# Designing an antibody Fv against an AsnC family transcriptional regulator

The target, an AsnC family transcriptional regulator: MTENFLLDPSDIRVLRVLQRDASQSIAEIARAAGMSQTPCWRRIKKLKEMGVIRQVAAIVDREAVGLGFVAYAFVKLTVPSRENMETFDKLVHHWQEVVTCERITGAVDYLIKVVTEDIKAYDNFLRLKLLDNTLVSDVQSRIVVNTVKDTVALPLRER

The starting Fv: VH: EVQLVQSGAEVKKPGASVKVSCKASGYNFNDYGIHWVRQAPGQGLEWIGYIYPGIDDITYARKFQGRVTMTADTSTSTVYMELSSLRSEDTAVYYCARYDYNPGEQRAYWGQGTLVTVSS VL: DVQVTQSPSSLSASVGDRVTITCRSSQSFRRGNGKYFFSWYLHKPGKAPQLLIYEASTRQSGVPDRFSGSGSGTDFTLTISSLQPEDFATYYCQQADAFKWTFGQGTKVEIK

Backbone model:
Amino acid sequence: MTENFLLDPSDIRVLRVLQRDASQSIAEIARAAGMSQTPCWRRIKKLKEMGVIRQVAAIVDREAVGLGFVAYAFVKLTVPSRENMETFDKLVHHWQEVVTCERITGAVDYLIKVVTEDIKAYDNFLRLKLLDNTLVSDVQSRIVVNTVKDTVALPLRER
Amino acid sequence: EVQLVQSGAEVKKPGASVKVSCKASGYNFNDYGIHWVRQAPGQGLEWIGYIYPGIDDITYARKFQGRVTMTADTSTSTVYMELSSLRSEDTAVYYCARYDYNPGEQRAYWGQGTLVTVSS
Amino acid sequence: DVQVTQSPSSLSASVGDRVTITCRSSQSFRRGNGKYFFSWYLHKPGKAPQLLIYEASTRQSGVPDRFSGSGSGTDFTLTISSLQPEDFATYYCQQADAFKWTFGQGTKVEIK
Repeated sequence: MTENFLLDPSDIRVLRVLQRDASQSIAEIARAAGMSQTPCWRRIKKLKEMGVIRQVAAIVDREAVGLGFVAYAFVKLTVPSRENMETFDKLVHHWQEVVTCERITGAVDYLIKVVTEDIKAYDNFLRLKLLDNTLVSDVQSRIVVNTVKDTVALPLRER
Repeated sequence: EVQLVQSGAEVKKPGASVKVSCKASGYNFNDYGIHWVRQAPGQGLEWIGYIYPGIDDITYARKFQGRVTMTADTSTSTVYMELSSLRSEDTAVYYCARYDYNPGEQRAYWGQGTLVTVSS
Repeated sequence: DVQVTQSPSSLSASVGDRVTITCRSSQSFRRGNGKYFFSWYLHKPGKAPQLLIYEASTRQSGVPDRFSGSGSGTDFTLTISSLQPEDFATYYCQQADAFKWTFGQGTKVEIK
């Protein structure tokens, strides 16, 4: 429903190729998407201008750069008023350790993904940042023991 | 070492404005908020407001809404509190403060205070 | 807005007396672990306020054992078990709500 009706099947094929590897040459992308180079290049340019492709960035192996600790934190605010949620949203954007933050339904208010070097750094983040305020009443941590799947690729359908 | 150093005493006429500075050192200026509190002679402590430079979050107490403006200069690690339309009742010592809410070990850091005198 | 009512407004006491000061907040703010966002301060003329008690009952480092805080919900108490000469000062309670502070009116403890 929605945005897919603004994209034709060729746009979807190009996006599928780019989601797997955007560093390929225009010739390789076009071949994989079943089109010639000039239409492929125009479509990529269009998709960027439309904001369908928001950015192109490297995917870094966190273990290789010393960020070996991942936790998910369920966060409950003391008072989940509009003002307090706006302030928490600002704090989350400020905190570099938080790589994802989502407002969720149910008994808690937010789910955040936190990436740190180790458990000590995570504990420091909790004490000195996440809990160093009057906004947060409770935090429940879930420590990642093994990453089974971690992809940025969306399940795109042609048509 | 965390330090908050405030500007010197001020003497003002009714109707004027005053701008008090608070220079922070010993920590990452953008990671903490700064509160402003005053005490007039014979009166209790009054919270004026709060500014968090790193997230551009500012809140004023209802009593001061419309007369107070808080700003920050990240390049000098300094916050400012400006109070306009001064009255004799605004004569007070004005303090800036940082408060750490760390569970199990909370701390308060205070500036030395700035006397503002409003007299005709 | 949060309102905090502190009593008494003043009291006269002698060295060695037990002193009790109370505050009532219009709302309760606490963490899931039961700790309250409620603090007590000592204030003397010419000096910055001094944090005595935080989380309703936790003494700040360096604060003498004679100071204790208690309470729950919206009702909080500061107790000085044996008043000393340096304890003659004005005391304030404080409720915090999302970085907003509300002070009680203060209690001036004077020598009798």

Binder residues are marked HC (heavy chain) or LC (light chain), and numbering is sequential along each chain shown. The site includes a helical face of the target from Glu83 to His94, a loop bearing Thr78 and Val79, and the stretch from Arg127 to Asp138.

At the start, CDR-H2 lies against the helical face, with HC Ile55 on target Lys90, Leu91 and His94. CDR-H3, CDR-L1 and CDR-L3 gather around the target loop from Asp132 to Val136. Every structure and binding effect here is a computational prediction, not a measurement.

## 1. HC Asn102Ile

Q: How does HC Asn102Ile, in CDR-H3, compare with the starting design?

A: It is predicted to bind much more weakly. HC Asn102 hydrogen-bonds to target Asp132 through its backbone, which isoleucine could also do. The candidate yields no reliable pose, so its contacts cannot explain the drop. The starting design stays.

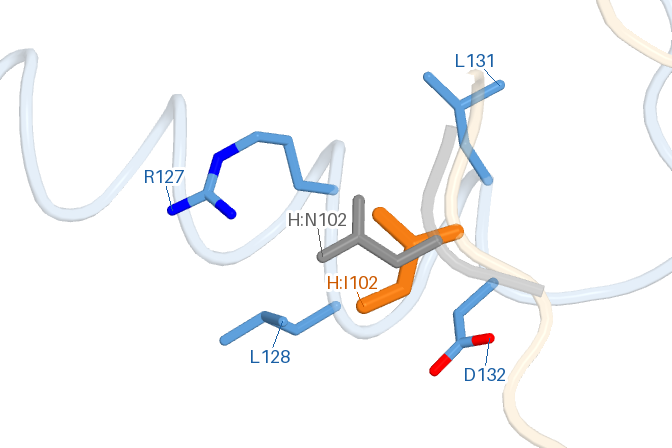
HC Asn102Ile laid onto the earlier pose, with the old side chain gray, the new one orange, and target Arg127, Leu128, Leu131 and Asp132 blue. In every panel, a dashed line is a polar contact in that particular model; the text follows the consensus of the predictions, so the two can differ.

## 2. HC Asn30Tyr and Thr59Arg

Q: What follows from HC Asn30Tyr in CDR-H1 together with HC Thr59Arg in CDR-H2?

A: The pair is predicted to boost binding greatly, and both mutations are kept. HC Thr59 only grazes target Glu83. The longer, positively charged arginine rests against that glutamate, forms a salt bridge with it, and hydrogen-bonds to target Asn84 and Thr87. HC Tyr30 simply retains the backbone hydrogen bond to target His94. The new contacts suggest a role for arginine, though this candidate cannot separate the mutations.

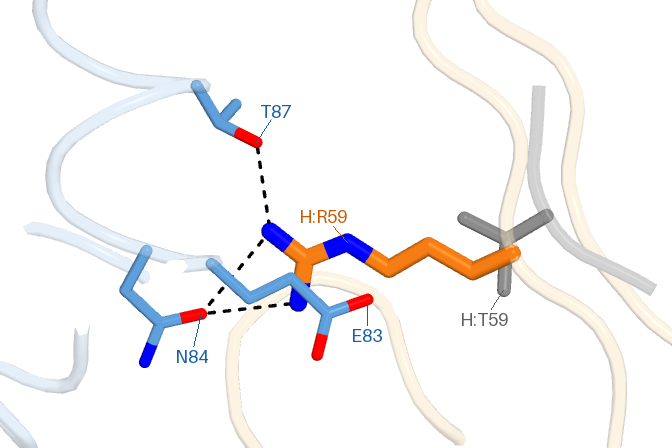
HC Thr59Arg with target Glu83, Asn84 and Thr87.

## 3. LC Arg30Gln and Asp97Val

Q: What is the effect of LC Arg30Gln in CDR-L1 with LC Asp97Val in CDR-L3?

A: The candidate ranks better and becomes the best design so far. LC Gln30, like the arginine before it, only brushes target Ser137. LC Asp97 skims target Val79 and Thr134, whereas valine settles against Thr78, and neighboring LC Ala98 gains a backbone-to-backbone hydrogen bond with target Thr134. A small nonpolar residue may suit this edge, although either mutation could contribute.

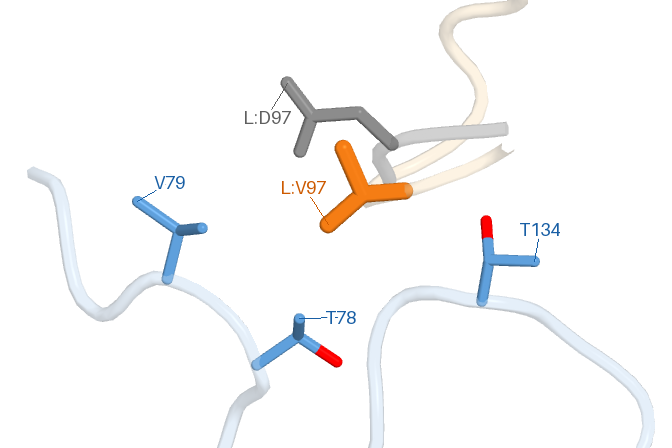
LC Asp97Val with target Thr78, Val79 and Thr134.

## 4. LC Phe29Trp and Phe37Glu

Q: How do LC Phe29Trp and Phe37Glu, both in CDR-L1, fare?

A: They are computed to be strongly unfavorable and are dropped. The new residues keep the old partners, LC Trp29 on target Thr78 and Val79, and LC Glu37 on target Thr134. However, HC Pro103 leaves target Arg127 and Leu131, and LC Arg31 loses its hydrogen bond to the target Val136 backbone. Added bulk or charge may shift the surrounding loops.

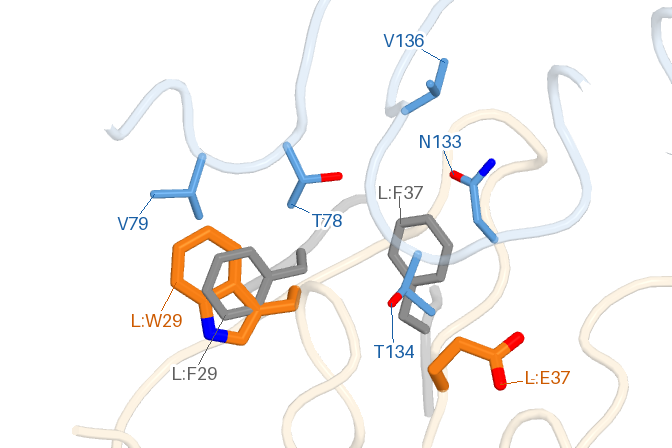
LC Phe29Trp and Phe37Glu with target Thr78, Val79, Asn133, Thr134 and Val136.

## 5. HC Tyr101Trp and LC Phe37Ser

Q: What happens with HC Tyr101Trp in CDR-H3 and LC Phe37Ser in CDR-L1?

A: The candidate ranks far worse and is set aside. HC Tyr101 lies across target Asp132, Asn133 and Thr134, with a backbone hydrogen bond to Asp132; tryptophan keeps only the packing against Asp132. The small LC Ser37 hardly reaches target Thr134. Both mutations thus uncover the same loop, and a new salt bridge from HC Arg107 to target Asp132 apparently cannot compensate.

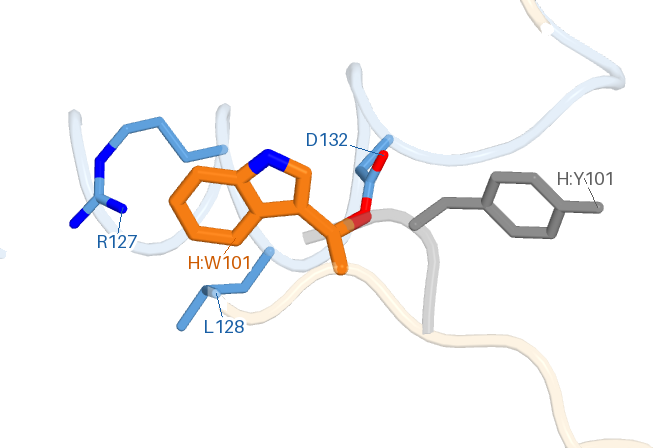
HC Tyr101Trp, with the old binder laid onto the new pose, beside target Arg127, Leu128 and Asp132.

## 6. HC Ile55Trp and Asp100Tyr

Q: Where does a candidate with HC Ile55Trp in CDR-H2 and HC Asp100Tyr in CDR-H3 stand?

A: It is far inferior by the score and is not kept. Replacing HC Asp100 removes a negative charge near target Asp132, which might seem helpful. Tryptophan, though, may be too large where HC Ile55 meets target Lys90, Leu91 and His94. No dependable pose emerges, so the cause remains open.

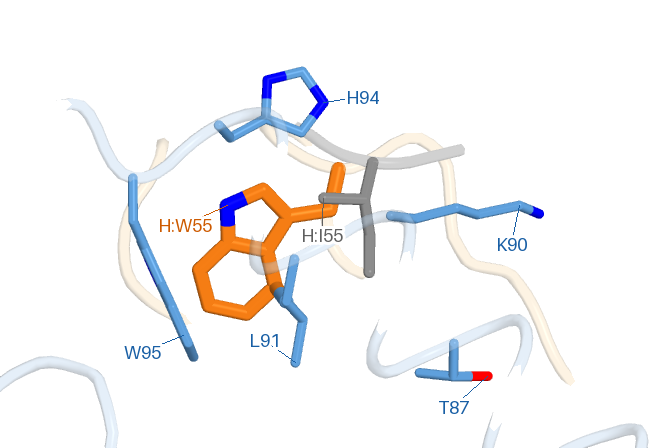
HC Ile55Trp with target Thr87, Lys90, Leu91, His94 and Trp95.

## 7. HC Arg59Thr and LC Val97Asp

Q: What do the reversions HC Arg59Thr and LC Val97Asp do together?

A: They are predicted to diminish binding sharply, so arginine and valine stay. HC Thr59 gives up the salt bridge to target Glu83 and the hydrogen bonds to Asn84 and Thr87. LC Asp97 no longer rests on target Thr78, and LC Ala98 loses its backbone-to-backbone bond with target Thr134. Either set of losses could account for the result.

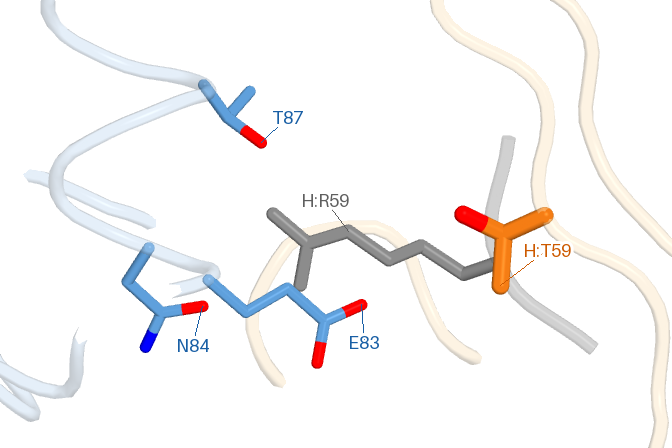
HC Arg59Thr with target Glu83, Asn84 and Thr87.

## 8. HC Arg59Thr

Q: What does HC Arg59Thr do alone?

A: The candidate is predicted to bind far more weakly, and HC Arg59 is retained. This single mutation shows that the best design so far depends on the arginine. The candidate cannot be placed on the target with confidence, but a short, neutral threonine presumably cannot replace the polar network around target Glu83.

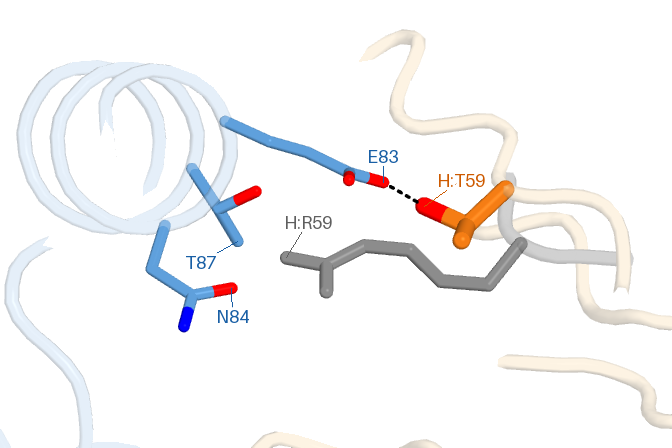
HC Arg59Thr beside target Glu83, Asn84 and Thr87.

## 9. HC Asp31Ser and Ile55Tyr

Q: How does the design respond to HC Asp31Ser in CDR-H1 and HC Ile55Tyr in CDR-H2?

A: It ranks much worse, and neither mutation is kept. HC Asp31 hydrogen-bonds to target His94, while serine finds no lasting partner. HC Tyr55 still meets target Leu91 and His94 but leaves Lys90, which also loses its salt bridge with HC Asp57. As in candidate 6, an aromatic ring may fit poorly here, but neither candidate tests that alone.

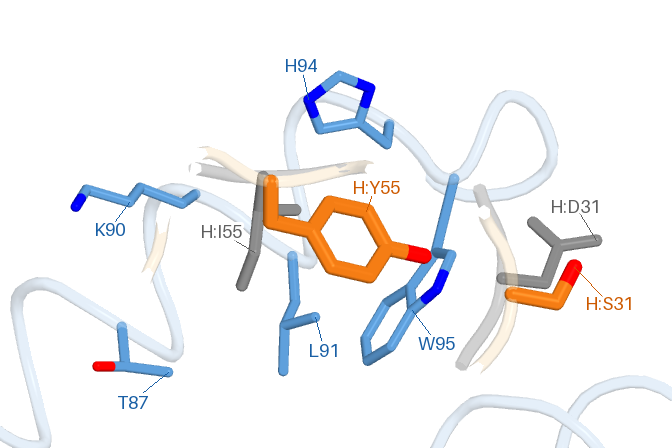
HC Ile55Tyr and Asp31Ser with target Thr87, Lys90, Leu91, His94 and Trp95.

## 10. LC Arg31Ile and Val97Tyr

Q: What comes of LC Arg31Ile in CDR-L1 with LC Val97Tyr in CDR-L3?

A: The pair is computed to be unfavorable and is discarded. LC Arg31 hydrogen-bonds to the target backbone at Leu131, Asn133 and Val136. Isoleucine has no side-chain donors and merely grazes target Ser137. LC Tyr97 trades valine's contact with target Thr78 for a glancing one with Thr134. Both losses plausibly matter.

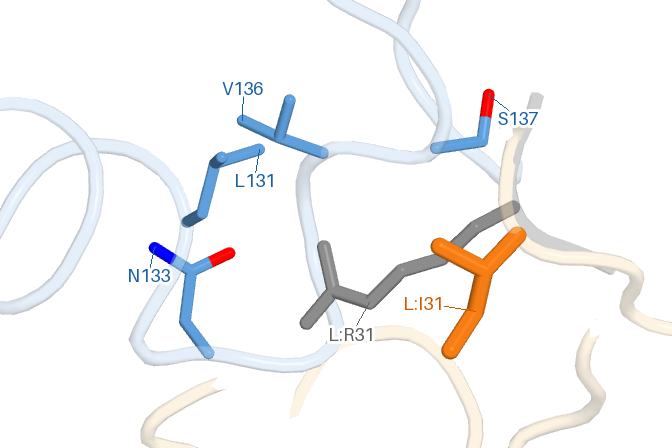
LC Arg31Ile with target Leu131, Asn133, Val136 and Ser137.

## 11. HC Asn102Glu and LC Gly32Pro

Q: How do HC Asn102Glu in CDR-H3 and LC Gly32Pro in CDR-L1 perform?

A: They are predicted to diminish binding greatly and are left behind. HC Glu102 gains a salt bridge with target Arg127, and LC Pro32 presses against target Leu131, Val136, Ser137 and Asp138. Yet proline, which lacks a backbone NH, loses glycine's hydrogen bond to Ser137, and LC Arg31 releases the target backbone at Asn133 and Val136. Those bonds may be worth more than the added contacts.

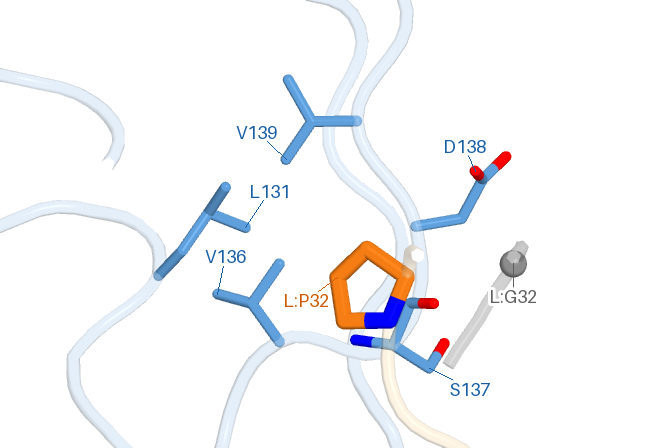
LC Gly32Pro with target Leu131, Val136, Ser137, Asp138 and Val139.

## 12. LC Phe37Asn and Phe99Arg

Q: What results from LC Phe37Asn in CDR-L1 and LC Phe99Arg in CDR-L3?

A: The candidate is far inferior by the score, so both phenylalanines remain. LC Asn37 still touches target Thr134. LC Arg99 keeps the backbone hydrogen bond to that threonine but loses the ring's packing against target Thr87, Asn133 and Leu135. The salt bridge from HC Asp57 to target Lys90 also disappears. A charge probably suits the patch around Leu135 poorly, though the mutations are not separated.

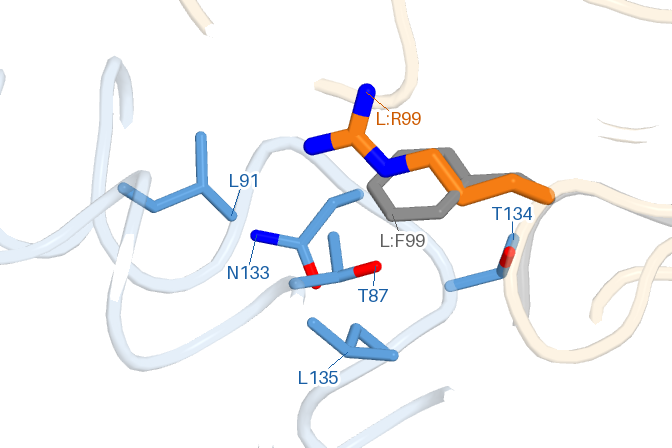
LC Phe99Arg with target Thr87, Leu91, Asn133, Thr134 and Leu135.

## 13. HC Asn102Ile

Q: What does HC Asn102Ile do in the best design so far?

A: The candidate is predicted to bind more tightly, and the mutation is carried forward. Isoleucine keeps the backbone hydrogen bond to target Asp132 and adds packing against Leu128 and Asp132. HC Glu105 gains a salt bridge with target Arg127 as HC Pro103 loses contact with it. The same mutation ranks far worse in candidate 1, so the intervening mutations may hold the Fv where isoleucine can use the nonpolar surface of Leu128.

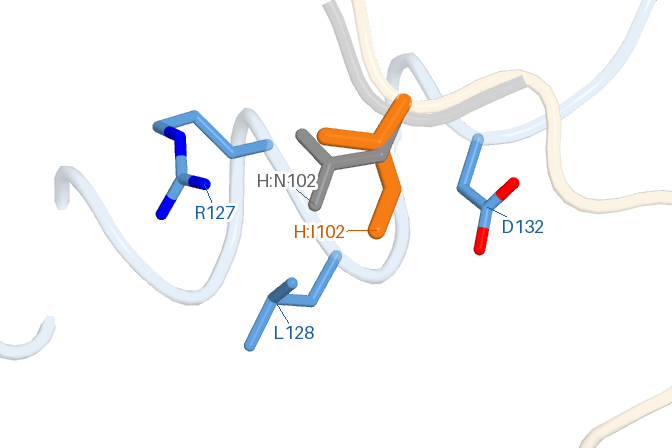
HC Asn102Ile with target Arg127, Leu128 and Asp132.

## 14. HC Ile102Asn and Glu105Leu

Q: What is the outcome of HC Ile102Asn with HC Glu105Leu, both in CDR-H3?

A: The pair is computed to be highly unfavorable and is not adopted. HC Asn102 touches target Arg127 and hydrogen-bonds to the Leu131 backbone, but gives up the packing against Leu128 and Asp132. Uncharged HC Leu105 loses the salt bridge to target Arg127 and makes no stable contact. Either loss may contribute.

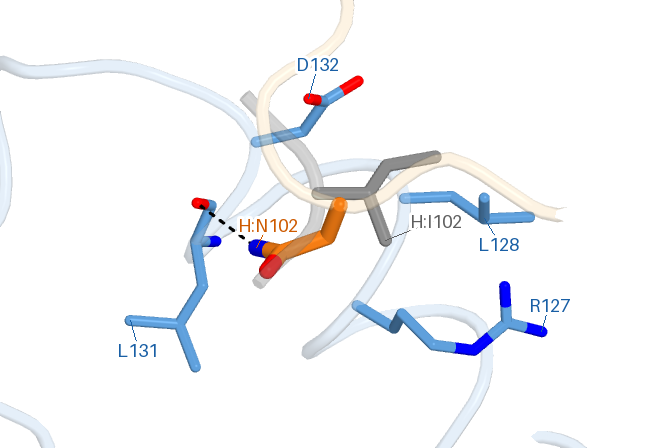
HC Ile102Asn with target Arg127, Leu128, Leu131 and Asp132.

## The resulting design

Candidate 13 is the best overall, ranking far better than the start, with a confidently predicted interface. It carries HC Asn30Tyr, Thr59Arg and Asn102Ile, plus LC Arg30Gln and Asp97Val.

Its sequence: VH: EVQLVQSGAEVKKPGASVKVSCKASGYNFYDYGIHWVRQAPGQGLEWIGYIYPGIDDIRYARKFQGRVTMTADTSTSTVYMELSSLRSEDTAVYYCARYDYIPGEQRAYWGQGTLVTVSS VL: DVQVTQSPSSLSASVGDRVTITCRSSQSFQRGNGKYFFSWYLHKPGKAPQLLIYEASTRQSGVPDRFSGSGSGTDFTLTISSLQPEDFATYYCQQAVAFKWTFGQGTKVEIK

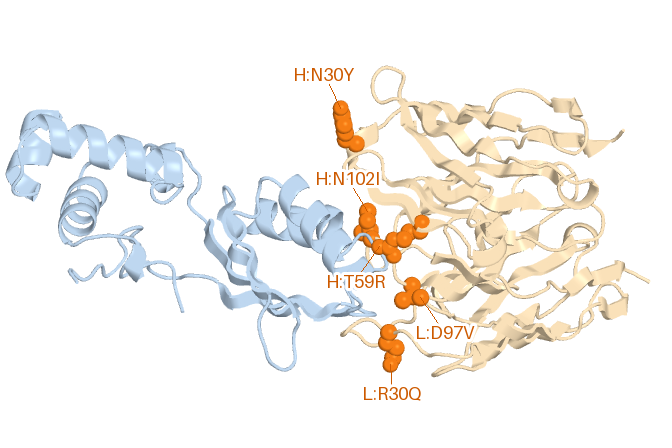
The whole final complex, with the target pale blue, the binder pale orange, and side chains that differ from the start as orange spheres.

## What this target wants from a binder

The predictions most clearly favor arginine at HC 59, long enough to reach target Glu83, Asn84 and Thr87. They also favor nonpolar isoleucine at HC 102 against target Leu128, though not in the starting background.

Other preferences are less certain because they come from paired mutations. On the helical face, the predictions favor branched, aliphatic HC Ile55 and a hydrogen-bonding HC Asp31 at target His94. Around the target's Asp132 to Val136 loop, they favor aromatic HC Tyr101, LC Phe37 and LC Phe99, with LC Arg31 and Gly32 bonding to the nearby target backbone. Small, nonpolar LC Val97 appears to suit target Thr78, and acidic HC Glu105 to suit target Arg127.

The predictions disfavor candidates with bulky aromatics at HC 55, tryptophan at HC 101, polar or charged replacements at LC 37 and 99, or proline at LC 32. They also caution against gaining contacts at the cost of hydrogen bonds to the target's backbone.